A binder for this site on a HAD family hydrolase from Bacillales has to satisfy a mixed, largely helical surface, where acidic and basic side chains lie among leucines, amides and aromatic rings. It must cover the nonpolar patches without leaving buried charges or polar groups short of partners.

The target sequence: MAINAIFFDLDDTLHDHLYPFSKAFKDSFPALSQQMDVESLYKKFRDFSDLLWKKYSNQELTLEELRIARIVMALEYFQKGITNEQASEFQAQYELNLDQLQLFADVPELINALKAMGKLVGIITNGPVQHQSNKIHSLDLTSYVSRDHIFISDEVGVAKPNKQIFHHVAKQVNMLPSEMLYIGDSWPNDVVAPMEAGWKAIWYNHRKRLPDTPHKPLEVINDLLSIIDIVDKEK

The starting nanobody (VHH), which is the first working design: QLQLVESGGGLVQAGGSMRLSCAASGFTSTDALGWHRQAPGKQRELVAKIYDEKTRQDDSVKGRFTISRDNTKNTVYLQMNSLKVEDTAVYYCAASVEELYGADRYWGQGTQVTVSS

Predicted complex (target, then binder):
């Protein structure tokens, strides 16, 4: 029943996806940025991106159409209008900012505290080996987490939400699923999948999304440092 | 099928110019392309990036380096002028491809640029 290992998602869990967006929005639409809550806008931007991704995946629209539509639709939700040209210029600024990755401010303190409690800390992330390795390097995460505890789906050969990646990781660190805690922002990838593999899960729901299944994670949080107290209580 | 191949590096005298090329096979005009560099003992850093004709350059190279792209040849260029000894580094071509969860990054093998005094 004790939690002995804590694994994190990388994208939108350990680093601030909002920063590239918020900078692009402020630079492209300075007047609107003073009138609007950027976190609420970003939430809608992500919601429409998710919605449109299914159509893009089915070849019902192009990537360019998706990129234009998601910011137009997000602003329309808040009764603001922009042209397709303005949306295209916003997307260009956003794309140019995506290389400026920063950890969430609390992440170094969180990881150091968990390690000081004697916990194994690791990362499970979907994507190509070089791409995810470059993000990890850019974020200086190997200063906090051993490379031996970083699992990249293309290196493993299986990806979230396939529960086999969680079985693989538990085996690699020689722990039972009941000793494992997973933390991430995606309901299907980071809550449902690890729980169905027998892990405990905490949903980092800083996007304020709704769950789409009746699974009950150990906790739902919007503040990363609360994990320290949760893990301490699960002794 | 997705491949980045740099060329054009070498030795150049301070104050000189050099043009790097990167063949970006399998990438499209909707993908961002760019250059990063890694000097000895330093971390890799962004030099310049281009997306849809918009560009960004690091402050240390603004006014000296220009990124451009030729979509008919699937090639991205870095024109480097007024080179300084501190520009000595391995230069990497990079591509960003958008995915639902964030941008995927692809890298070339790198090309050495050495600026002599």
């Amino acid at each position: 029943m004790a939690i002995n290992a804590i694994f994190f998602d990388l994208d939108d869990t350990l680093h601030d996806h909002l920063y590239p967006f918020s900078k692009a929005f402020k630079d492209s639409f300075p007047a609107l940025s003073q009138q609007m809550d950027v976190e609420s806008l970003y939430k809608k931007f992500r919601d429409f991106s998710d919605l449109l991704w299914k159509k893009y995946s089915n070849q019902e629209l192009t990537l360019e159409e998706l990129r234009i539509a998601r910011i137009v639709m997000a602003l329309e939700y808040f009764q603001k209008g922009i042209t397709n040209e303005q949306a295209s210029e916003f997307q260009a600024q956003y794309e140019l900012n995506l290389d400026q990755l920063q950890l969430f401010a609390d992440v170094p303190e969180l990881i150091n505290a968990l390690k000081a409690m004697g916990k194994l800390v690791g990362i499970i992330t979907n994507g190509p080996v070089q791409h995810q390795s470059n993000k990890i390097h850019s974020l200086d995460l190997t200063s906090y987490v051993s490379r031996d505890h970083i699992f990249i789906s293309d290196e493993v050969g299986v990806a979230k939400p396939n529960k086999q990646i969680f079985h693989h990781v538990a085996k690699q660190v020689n722990m039972l699923p009941s000793e494992m805690l997973y933390i991430g922002d995606s309901w299907p990838n980071d809550v449902v999948a690890p729980m169905e593999a027998g892990w405990k899960a905490i949903w980092y729901n800083h996007r304020k999304r709704l769950p789409d299944t009746p699974h009950k994670p150990l906790e739902v949080i919007n503040d990363l440092l609360s994990i320290i107290d949760i893990v301490d209580k699960e002794k | 099928q997705l491949q980045l191949v740099e060329s054009g590096g070498g030795l150049v005298q301070a104050g000189g110019s050099m043009r790097l090329s990167c063949a970006a096979s399998g990438f499209t005009s909707t993908d961002a392309l760019g250059w990063h560099r890694q000097a000895p003992g330093k971390q890799r850093e962004l030099v310049a990036k281009i997306y849809d004709e918009k560009t960004r350059q690091d402050d240390s190279v603004k006014g000296r380096f220009t990124i451009s792209r030729d979509n008919t040849k699937n090639t991205v260029y870095l024109q480097m002028n007024s080179l300084k000894v501190e520009d000595t580094a391995v230069y990497y071509c990079a591509a960003s491809v958008e995915e639902l969860y964030g941008a995927d990054r692809y890298w070339g093998q790198g090309t050495q640029v050495t600026v002599s005094s």

All structures here are computational predictions, and the outcomes are calculated from their interfaces rather than measured. Numbering runs sequentially along each chain and follows no antibody scheme.

What does T55I+E98T do, given that T55 in CDR2 only grazes the target's L96, while E98 in CDR3 forms salt bridges with its R67 and R70 and lies near its E95? Predicted affinity decreases sharply. The model cannot place the variant reliably. Losing the salt bridges is a plausible cause, though the substitutions are not tested separately.

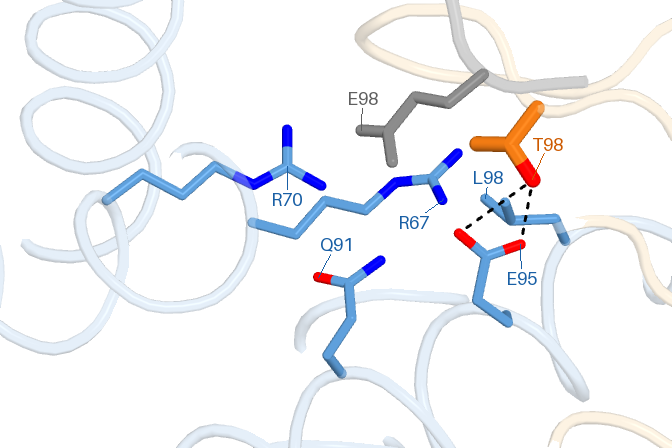
E98T is shown near target R67, R70 and E95, with the old side chain gray, the new one orange and target residues blue. Here and below, any dashes link polar atoms that lie close in one sampled model; only those that persist from model to model count as bonds in the text.

The binder's Y51 hydrogen-bonds to target R67 and rests against Q91, A92 and E95, while its D104 hydrogen-bonds to target H131. How does Y51G+D104S fare? By the model, it is far less likely to bind. No dependable pose emerges, perhaps because glycine leaves CDR2 without a side chain to lay along that helix.

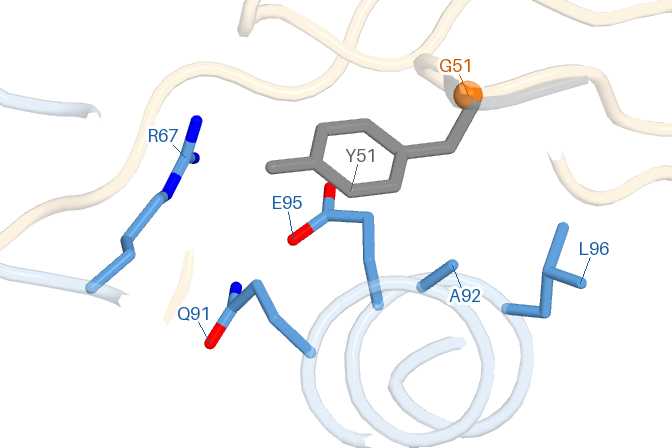
Y51G is overlaid on the earlier pose beside target R67, A92 and E95.

In CDR3, E99 brushes target W53, and D104 both touches and hydrogen-bonds to target H131. What follows from E99T+D104L? Predicted affinity increases greatly, and this becomes the working design. T99 takes over the hydrogen bond to H131, and L104 lies against target Q130, H131 and N134. Trading two carboxylates for a small hydroxyl and a nonpolar side chain probably makes this patch easier to bury, outweighing a lost salt bridge between binder R105 and target D99.

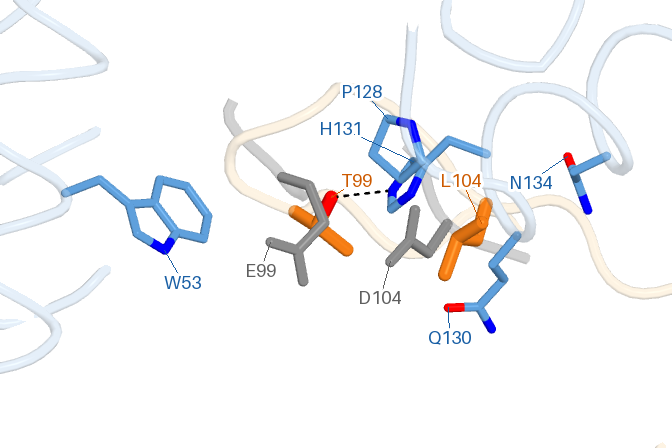
E99T and D104L appear with target W53, Q130, H131 and N134.

What happens with Y51K+S96K, when binder Y51 bonds to target R67 and covers A92, E95 and L96, and binder S96 scarcely reaches target L98 and D99? The pair is predicted to destabilize the complex severely. No trustworthy structure results. A long, charged side chain may not fit at position 96 in CDR3, but this variant cannot apportion the blame.

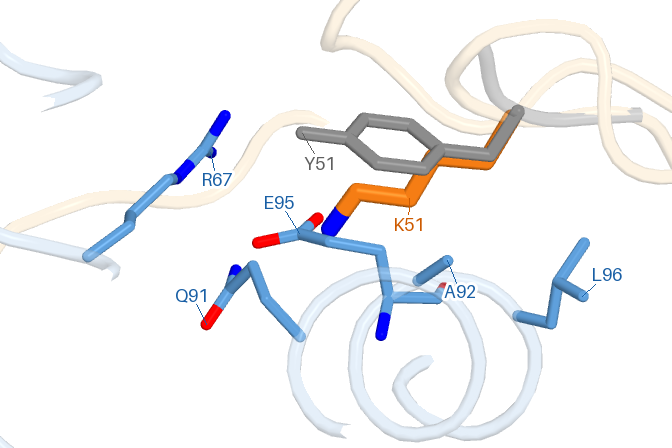
Y51K is laid onto the earlier pose near target R67, E95 and L96.

T30 in CDR1 touches target L63 and bonds through its backbone to R67, while binder L104 covers target Q130, H131 and N134. How does T30M+L104Q compare? Predicted affinity decreases steeply. M30 keeps the backbone bond and meets target E64, but Q104 retains only Q130, and binder T99 loses H131. Glutamine may be too polar to hold this part of CDR3 in place.

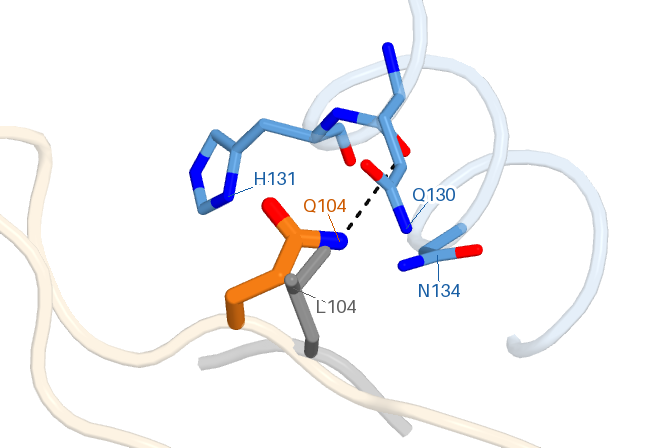
L104Q is shown beside target Q130, H131 and N134.

What if the same T30 is replaced along with its CDR1 neighbor A32, which just reaches target E95, in T30A+A32V? The variant is predicted to stabilize the complex, and both substitutions are carried forward. A30 gives up target L63 but keeps the backbone bond to R67, and V32 packs against E95. Valine plausibly fills space that alanine leaves empty, although either substitution could contribute.

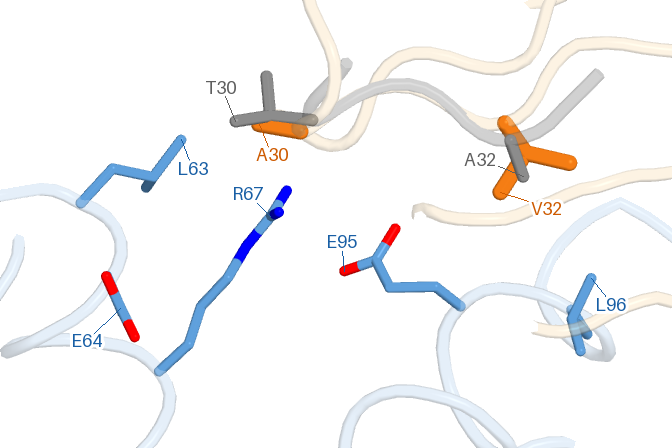
T30A and A32V appear with target L63, R67 and E95.

Binder T99 hydrogen-bonds to target H131, and binder Y101 leans on target P128 and H131. What is the effect of T99F+Y101L? The model finds this variant much less likely to bind and offers no reliable pose. Phenylalanine cannot supply threonine's hydrogen bond and leucine lacks tyrosine's flat ring, so either could spoil the fit around H131.

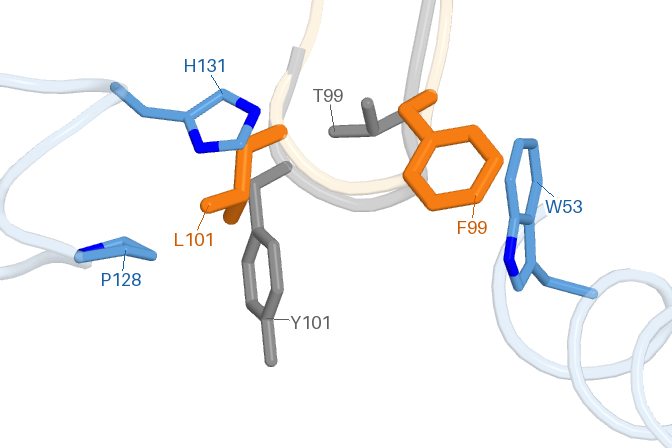
T99F and Y101L are overlaid on the earlier pose with target W53, P128 and H131.

How does CDR3 respond to G102R+L104N, where G102 skims target H131 and L104 sits against Q130 and H131? Predicted affinity decreases markedly. R102 finds no steady partner, N104 hardly reaches H131, and binder T99 loses its hold on that histidine. As with glutamine, an amide at 104 seems a poor substitute for leucine, though replacing glycine may also strain the loop.

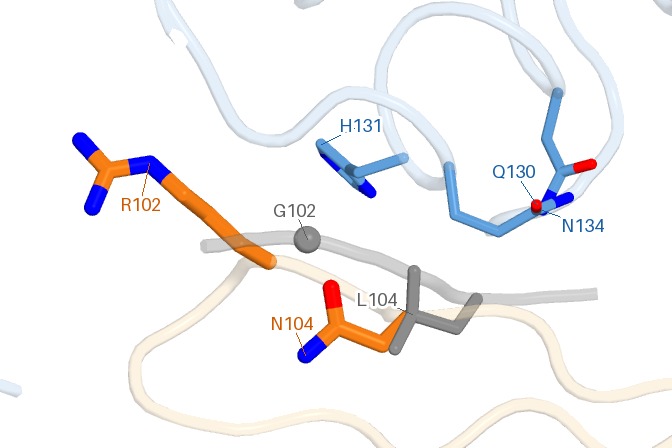
G102R and L104N are shown with target Q130, H131 and N134.

Binder Y51 still bonds to target R67 and covers A92, E95 and L96, and binder T99 bonds to target H131. Where does Y51S+T99Q lead? It is predicted to destabilize the complex greatly. With no convincing pose, reasons are tentative: serine may be too short to reach the helix, and glutamine too long to reproduce threonine's bond.

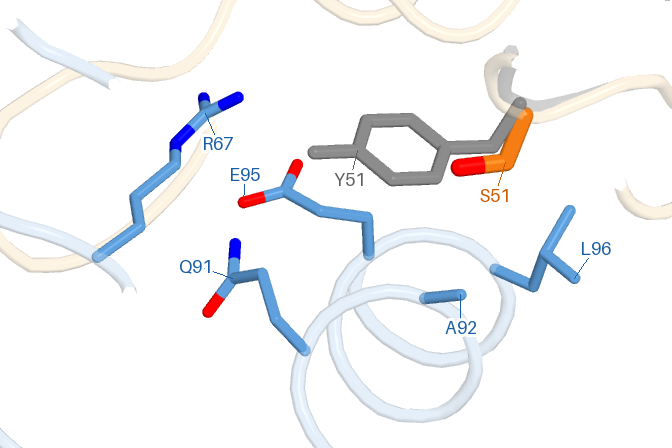
Y51S is superimposed on the earlier pose near target R67, A92, E95 and L96.

What comes of V32M+Y101N, with binder V32 resting on target E95 and binder Y101 on target P128 and H131? By the model, binding is far less likely. M32 shifts to target D99, which binder S96 no longer contacts, while N101 keeps both of tyrosine's partners. These modest changes do not readily explain so large a drop.

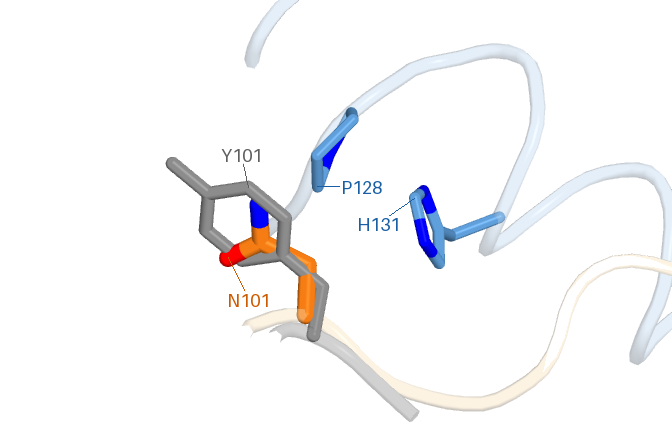
Y101N is shown next to target P128 and H131.

In CDR2, K49 forms a salt bridge with target D99 and bonds to the backbone of L96, while Y51 bonds to target R67 and lies along A92, E95 and L96. What does K49N+Y51K bring? Predicted affinity increases, making this the working design. N49 keeps the backbone bond and hydrogen-bonds to D99, as does framework residue H36. K51 preserves the packing and exchanges the R67 bond for a salt bridge with E95, so its long stem and positive tip appear to suit this spot. The earlier result with Y51K may therefore reflect S96K or other differences in its surroundings, such as the lysine then at 49.

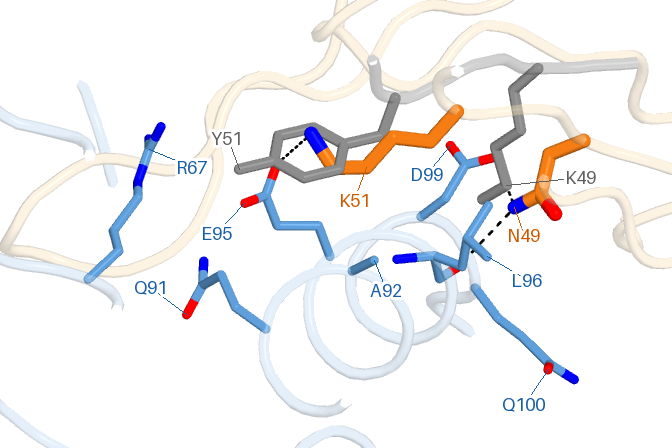
K49N and Y51K appear with target R67, E95, L96 and D99.

With binder S96 touching target D99, and binder L104 spanning target Q130, H131 and N134, how does S96N+L104T perform? A large destabilization of the complex is predicted. N96 adds a hydrogen bond to the backbone of target L98, but T104 only grazes N134, and binder T99 loses its bond to H131. The added bond apparently cannot repay the loss of leucine's packing.

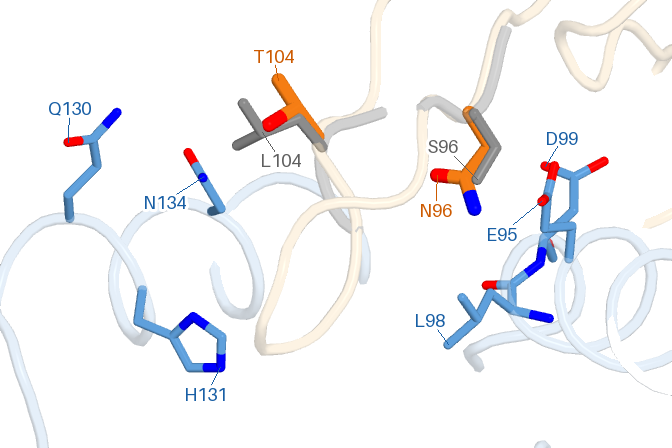
S96N and L104T are shown with target L98, D99, H131 and N134.

R56 in CDR2 hydrogen-bonds to target N97 and the L96 backbone. R105 in CDR3 makes backbone-mediated bonds with target L98 and N134 and touches L101 and S138. What does R56T+R105H do? Predicted affinity decreases drastically. The nanobody adopts a different pose, in which T56 has no steady contact and H105 merely brushes target Y77. One or both arginines probably help set the orientation.

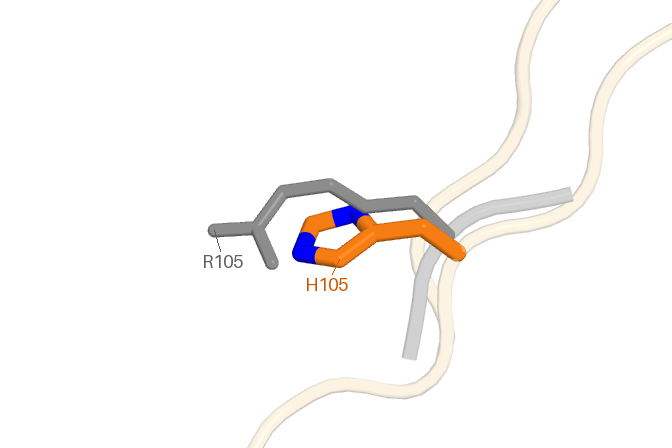
R105H is shown with the old binder laid onto the new pose and no target residue close enough to draw.

What about N49K+Y101W, given that binder N49 bonds to target D99 and the L96 backbone, and binder Y101 lies on target P128 and H131? This variant is much less likely to bind, by the model. W101 keeps the packing and gains a backbone bond to target K135. K49 regains its salt bridge, but binder V32 and H36 lose contact with D99. Lysine may crowd out those partners, or tryptophan may be too bulky.

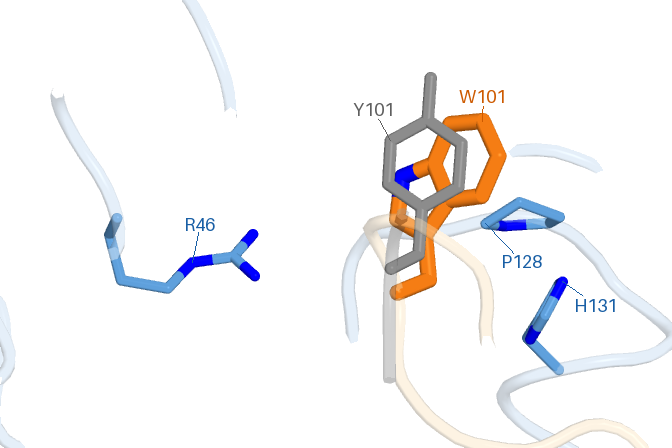
Y101W appears beside target R46, P128 and H131.

In CDR2, I50 has only a glancing contact with target L96, whereas R56 presses against it and bonds to its backbone and to N97. How does I50V+R56D turn out? It is predicted to destabilize the complex badly, and no pose can be trusted. Aspartate lacks arginine's reach and hydrogen-bond donors, which likely matters more than the small trim at 50.

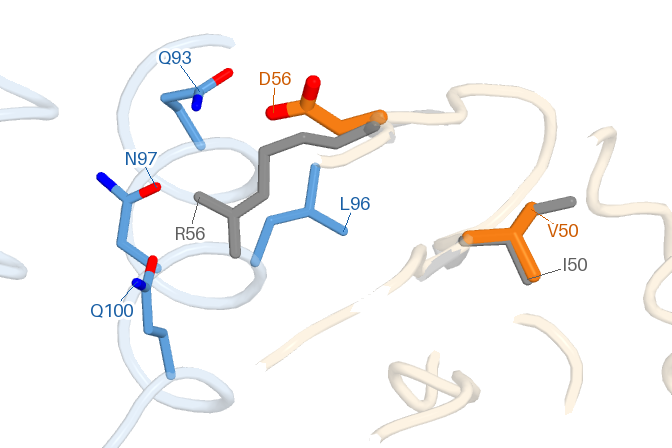
I50V and R56D are overlaid on the earlier pose near target L96 and N97.

The best design overall carries T30A+A32V+K49N+Y51K+E99T+D104L, with a confidently modelled interface and a predicted affinity far above that of the start.

Its sequence: QLQLVESGGGLVQAGGSMRLSCAASGFTSADVLGWHRQAPGKQRELVANIKDEKTRQDDSVKGRFTISRDNTKNTVYLQMNSLKVEDTAVYYCAASVETLYGALRYWGQGTQVTVSS

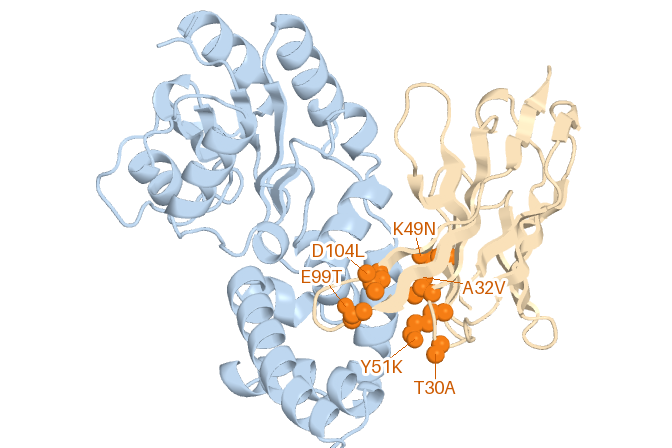
The whole final complex is shown with the target pale blue, the binder pale orange and the side chains that differ from the start as orange spheres.

For this target, the predictions favor a CDR3 that surrounds target H131 with uncharged side chains: a small hydrogen-bonding threonine at 99, tyrosine at 101 and a nonpolar leucine at 104. They favor charges where partners are available, with binder E98 facing target R67 and R70, and binder R56 and R105 reaching the target's backbone. Along the helix bearing target E95, L96 and D99, they prefer a compact valine at binder position 32 and a neutral amide at 49, paired with a lysine at 51 long enough to pack and form a salt bridge.

The predictions disfavor variants with polar residues at 104, very small ones at 51, larger ones at 96 or 99, or the loss of the charged side chains at 56, 98 and 105. Because every substitution is tested with a partner, each single-position preference remains an inference.